Engineer: The target is an SDR family NAD(P)-dependent oxidoreductase from Pseudomonadota.

Target sequence: MLSRGGGAQGLGESHSRLFAELGAHLVITDVETGAGFRLAQELTGMGYVANFQELDVSDEANWGRVIKQVLGQHRRIDVLVNNAGIYLRTQLEEISAQQFDKVMAINVKGTFLGCKAVAPVMRAQGGGVIVNTGSIAAMVANLDGEVAYCASKGAIKMLTKAVASDLAKDNIRVNSVHPGVVKTPMAADFFKDPQLAKQLLGTTLMERAAAPAEISQAIAFLISDSASFMTGSDLVVDGGFTAV

Starting binder: MELRNEDGDGRKVILAPFSNYVLFTEKDKAVIAEAEAFVEAHGDDREAMLALRKEFLRFAIRLVPFDGDADSSDDKEAGAVFSRIMDAFRRLDE

A model of the two together, with the target as the first chain:
């Protein structure tokens, strides 16, 4: 079950639906009650185990509260998928220091705080899995105007390796997924125009966007015991964008 | 494949932050506001709306977080306006 409407869906929705279908119990978080909360209600109505918690990923006290609530409800946390992020594209000299700080706070500090928050829980359990969301922007700077975004995604790439190194003794695997062009609802209108589609796709060798589920499947693999020898790794899912 | 804890007491518990956002600049918000005003004034004029869509999508492609899901910006008001403009454009195809 990949989409309620049968059309394009966002990555957070796609991940959540796939993980539920594969048998996981979900705690969906967002900075505010909205689409994530409605999805948790929908999944519960379908017979899956899902609930919602409010979380600002850049706020350490929020992580403390959410961890306590999840342990109260589920007694464990087996997986953290750091999917939340913020995007900025503008010319270098137009990036304010405040905008740069915001991008770093959500993408980098938020990822760090998530890893920090779950590590003691996973250690006490005897293991766990963390998947961080990078981007082809961690690998190449192929679009103009992504200075802050590229910096943040590059930081996530190295943060993943550093956390994996620190937590390997605790049987905690830590990897990143690096999506290329994905046909999300926001992107879908641009694919109706061949010139705009070509512009979005850039150097993508497969000459199409990924379905959101293709990214979700890669994350599910990283979570599974099939990836038992993977830690500190980059899983690039980009249709060849960064190969050339 | 199943997401189960093979050494544990049941199914894996996954904690997953959900949303991705777009950070709109002040210049972006100005373009979005101008487009909103045009839609309000000319929304029933199909030819005018098709011309606006062509121009607006050339601007808006730079805002697409193609590697993430963003249905709003850090500025929720501007994000809601952007979404309404895009909905109006989708209705041209109906």

Analyst: All structures and binding effects here are inferred by computation, not measured.

Engineer: The first trial makes binder mutations L57E and L63M. What happens?

Analyst: It ranks about level with the parent. E57 keeps leucine's contacts with target F190 and L196, probably through its carbon stem, though its charge lies near target D193. Position 63 only grazes the target with either side chain.

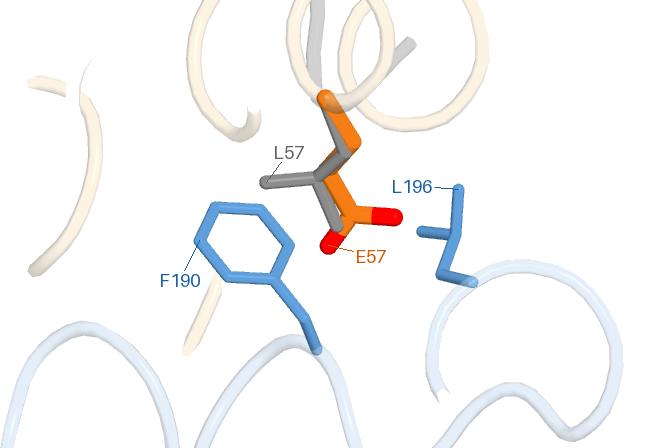
Binder L57E beside target F190 and L196, with the old side chain gray, the new one orange and target residues blue. Dashes in these pictures mark polar contacts in a single prediction; the discussion ignores those that don't recur across predictions.

Engineer: What about N5D with L23P?

Analyst: That is predicted to bind more weakly, so the parent stays. Binder L23 lies against target I86, L88 and Q99 and hydrogen-bonds to the Y87 backbone. Proline, lacking an amide hydrogen, keeps only the I86 contact. Broken strand pairing is a plausible cause, though D5 also loses a faint contact.

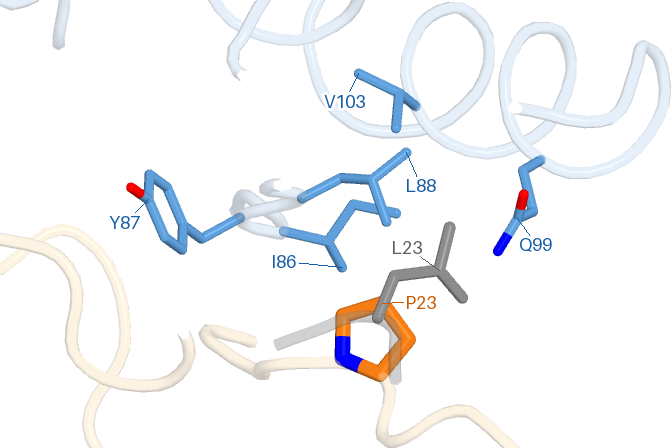
L23P with target I86, Y87, L88 and Q99.

Engineer: And M1Y with Y21H?

Analyst: No real change is expected. Y1 still covers target A220, F221 and S224, and adds S226. H21 loses tyrosine's hydrogen bond to target D30 and its contact with V31, but keeps backbone pairing with G85 and Y87.

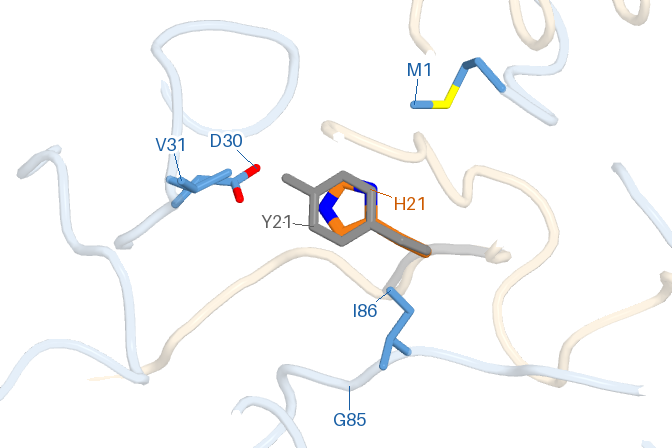
Y21H with target D30, V31, G85 and I86.

Engineer: How do L63R and F66H fare?

Analyst: The ranking holds steady. R63 stays peripheral. Histidine's flat ring keeps phenylalanine's contacts with target I136, L143 and V181 and also reaches L200, so this site seems to tolerate some polarity.

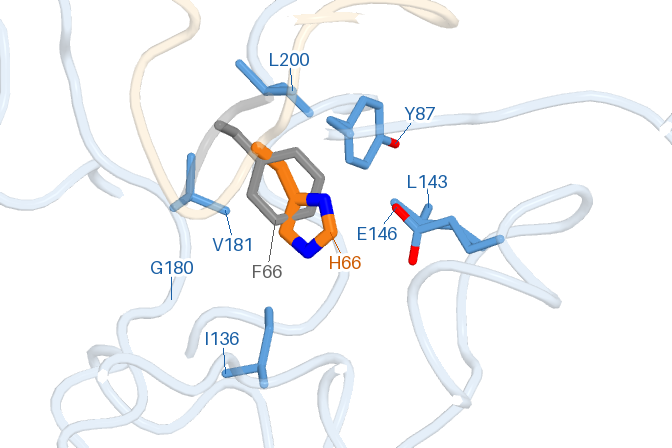
F66H among target I136, L143, V181 and L200.

Engineer: Next come E6P and Y21R.

Analyst: Predicted affinity is essentially unchanged. P6 removes a negative charge near target D225. R21 gives up tyrosine's contacts with target D30, V31 and I86 but keeps the strand pairing, again suggesting that the backbone matters most here.

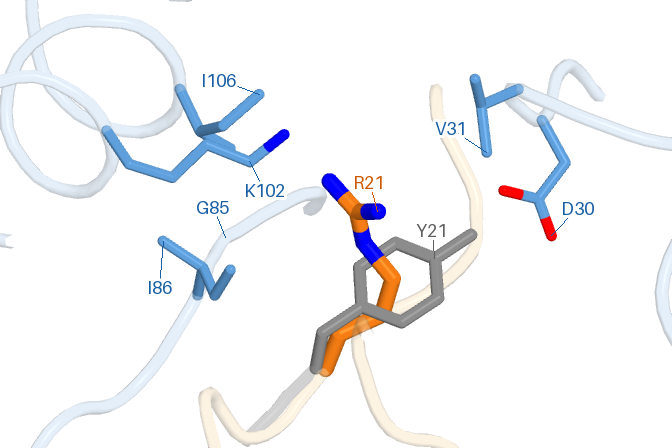
Y21R near target D30, V31, G85 and I86.

Engineer: What do V13T and K27S do?

Analyst: They are expected to neither help nor hurt. Threonine, branched like valine, preserves the packing against target H74, R76 and I77. S27 forfeits a salt bridge to target E94, which appears dispensable.

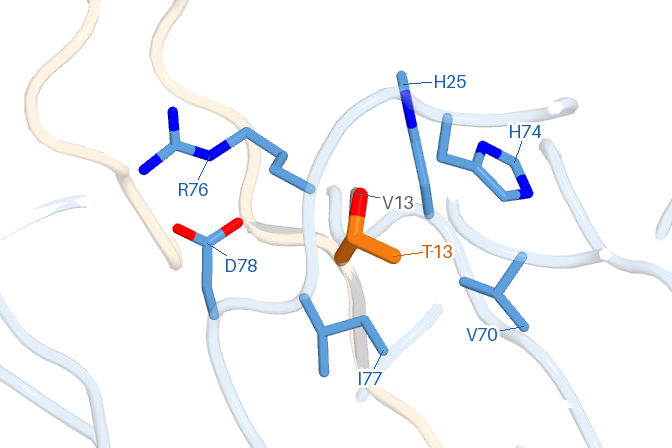
V13T beside target H74, R76 and I77.

Engineer: And N5W with I14V?

Analyst: This trial ranks alongside the parent. The smaller V14 still reaches target F19, A24, L26 and V79, while W5, despite its bulk, finds no lasting partner.

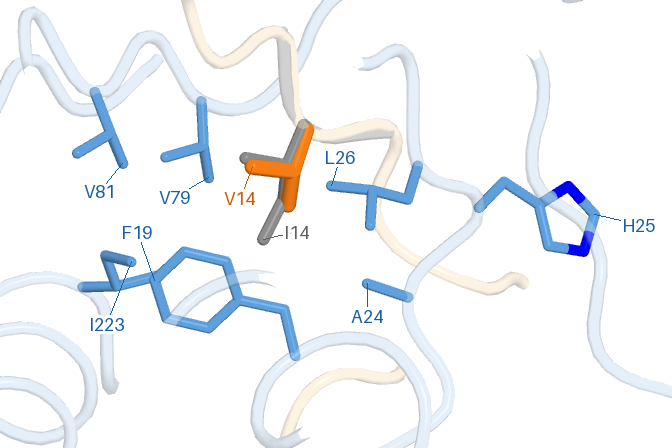
I14V among target F19, A24, L26 and V79.

Engineer: How about K12Q and V22L?

Analyst: Binding is predicted to stay similar. Q12 loses touch with target I223 but keeps the backbone bond to H25. L22 adds target Y87 to valine's contact with M186, without evident benefit.

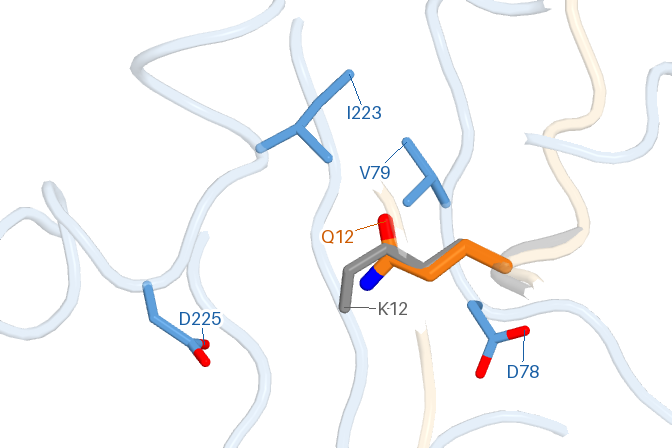
K12Q near target D78, I223 and D225.

Engineer: What comes of A60V with R62D?

Analyst: It ranks no differently. Binder R62 bridges to target D144 but sits near the like charge of R89; aspartate bridges to R89 instead. With both charges nearby, either sign can apparently find a partner. V60 touches target F190, as alanine does.

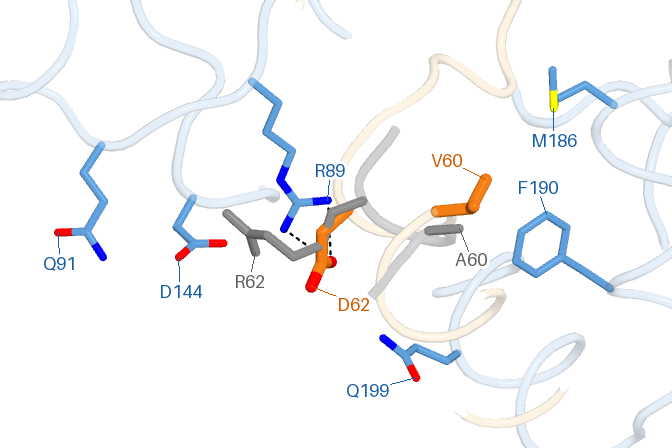
R62D and A60V with target R89, D144 and F190.

Engineer: Suppose the mutations are L3F and P65Y.

Analyst: Expected affinity hardly moves. F3 keeps leucine's hydrophobic patch, including target F19, L22 and I223, and adds A220. Y65 adds target Y149 to proline's contact with Y87. The extra contacts bring no apparent gain.

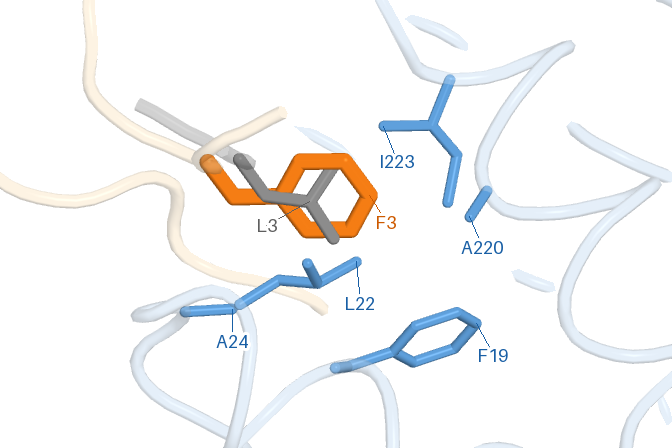
L3F against target F19, L22, A220 and I223.

Engineer: And R11E with I61L?

Analyst: Those leave the ranking where it is. E11 hydrogen-bonds to target H25, whereas arginine bonds to the G23 backbone. L61 loses target L196 but stays against F190, Q199 and L200.

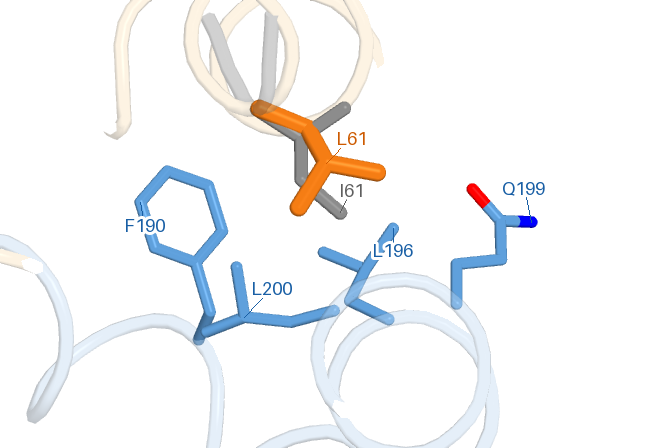
I61L with target F190, L196, Q199 and L200.

Engineer: What happens with F18V and F66K?

Analyst: This design is expected to be a stronger binder, and it becomes the parent. V18 keeps target G12 and I28 but drops phenylalanine's contacts with E13, A35, G36 and L39. Neighboring binder P17 gains backbone bonds to target N83 and A84, so less bulk may let the loop settle. K66 trades target I136 for L200 and retains L143 and V181, presumably using its long stem. Neither mutation can be credited alone.

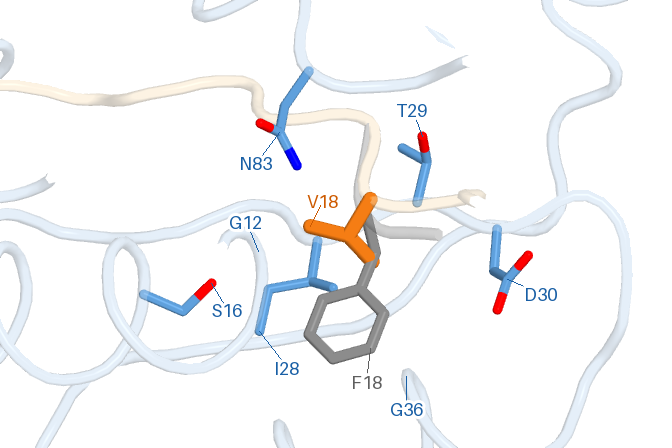
F18V near target G12, I28, G36 and N83.

Engineer: On that parent, what about V13I and V22E?

Analyst: They are expected to reduce affinity, and neither is kept. I13 trades target I77 for H25. E22 replaces hydrophobic contact with target L2 by a salt bridge to R4, while binder F24 also loses target L2. Poorer packing could be responsible, but the contacts don't single out a cause.

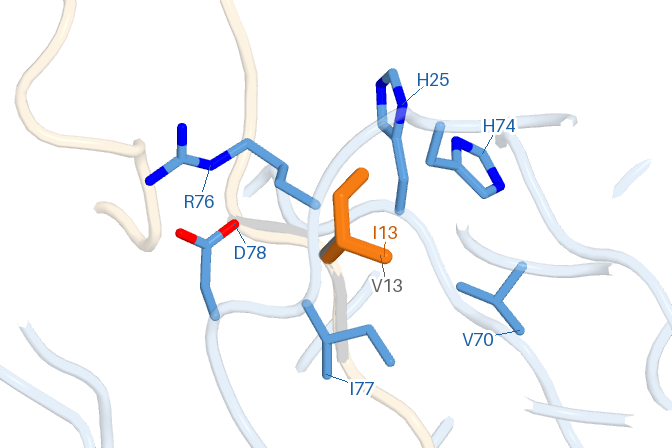
V13I beside target H25, H74, R76 and I77.

Engineer: How do R11H and A16Y compare?

Analyst: They rank roughly even with the parent. H11 adds hydrogen bonds to target G23 and H25. Y16 keeps alanine's strand pairing and reaches into a pocket lined by target G12, H15, V81 and N83. Binder P17 loses its bond to target N83, perhaps offsetting that.

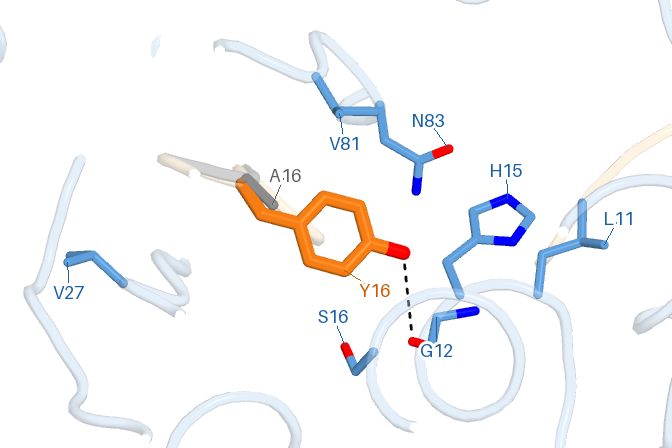
A16Y among target G12, H15, V81 and N83.

Engineer: And L15Y with L23V?

Analyst: The pair is predicted to bind more tightly, giving a new parent. Binder L15 faces target V27, V66, I77 and L80, but Y15 occupies the G12, H15, V81 and N83 pocket and hydrogen-bonds to N83. The strand slips by one residue, so binder I14 takes over the site by target I77 and L80. V23 loses target Q99 but, unlike proline, keeps L88 and the Y87 backbone bond. Since Y16 fills the same pocket without a gain, the new register may matter, though V23 could also contribute.

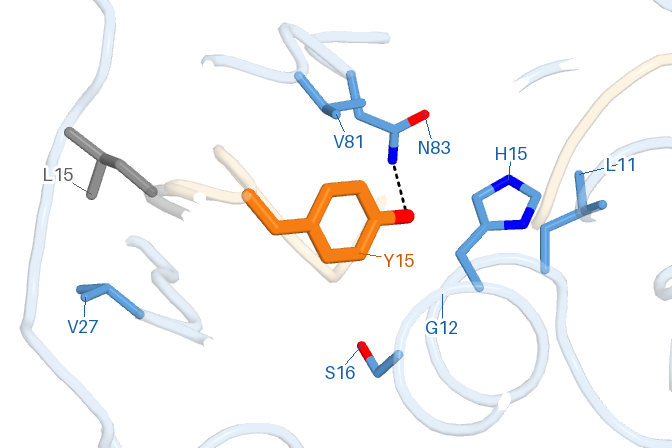
L15Y, with the old binder laid onto the new pose, near target G12, H15, V81 and N83.

Engineer: What about R58M and I61V?

Analyst: The predicted effect is negligible, so the parent stands. M58 loses arginine's marginal contact with target Q195 and L196. V61 no longer reaches Q199 but retains the hydrophobic F190, L196 and L200.

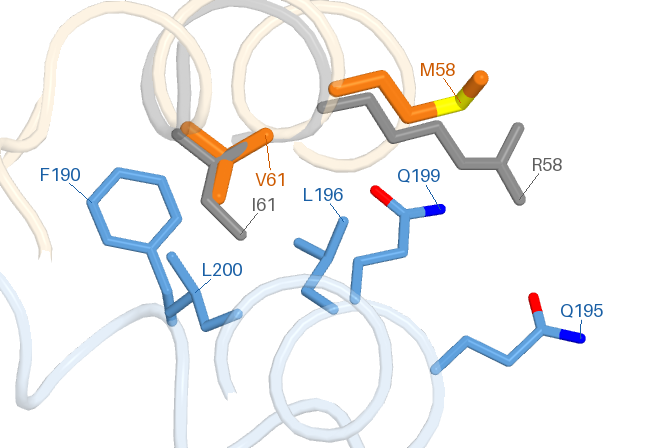
I61V and R58M near target F190, Q195, L196, Q199 and L200.

Engineer: Which design is best overall?

Analyst: The one carrying F18V, F66K, L15Y and L23V. It ranks far better than the start, with a confidently predicted interface.

Final binder: MELRNEDGDGRKVIYAPVSNYVVFTEKDKAVIAEAEAFVEAHGDDREAMLALRKEFLRFAIRLVPKDGDADSSDDKEAGAVFSRIMDAFRRLDE

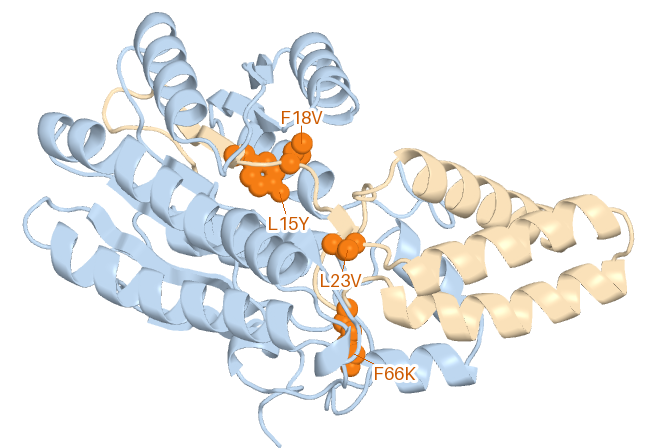
The final complex, with the target pale blue, the binder pale orange and the side chains that differ from the start as orange spheres.

Engineer: So what does this target want from a binder?

Analyst: The predictions favor backbone pairing above all. Binder residues 11 to 16 run between the target strands bearing H25 to T29 and V79 to V81, with hydrophobic V13 and I14 and tyrosine at 15. Binder 21 and 23 pair with target G85 and Y87; 21 accepts varied side chains, while 23 suits valine or leucine. The favored design also has a compact residue at 18 and lysine at 66, although those changes only appear together.

Nonpolar contact from binder 1 and 3 covers the patch around target F19 and F221, and 57, 60 and 61 cover that around F190, with some freedom in size. Binder D67 hydrogen-bonds to target S135 and Y149, but is never varied. The predictions argue against proline at 23 and against combining I13 with E22, and they show little reward for merely reshuffling peripheral charges.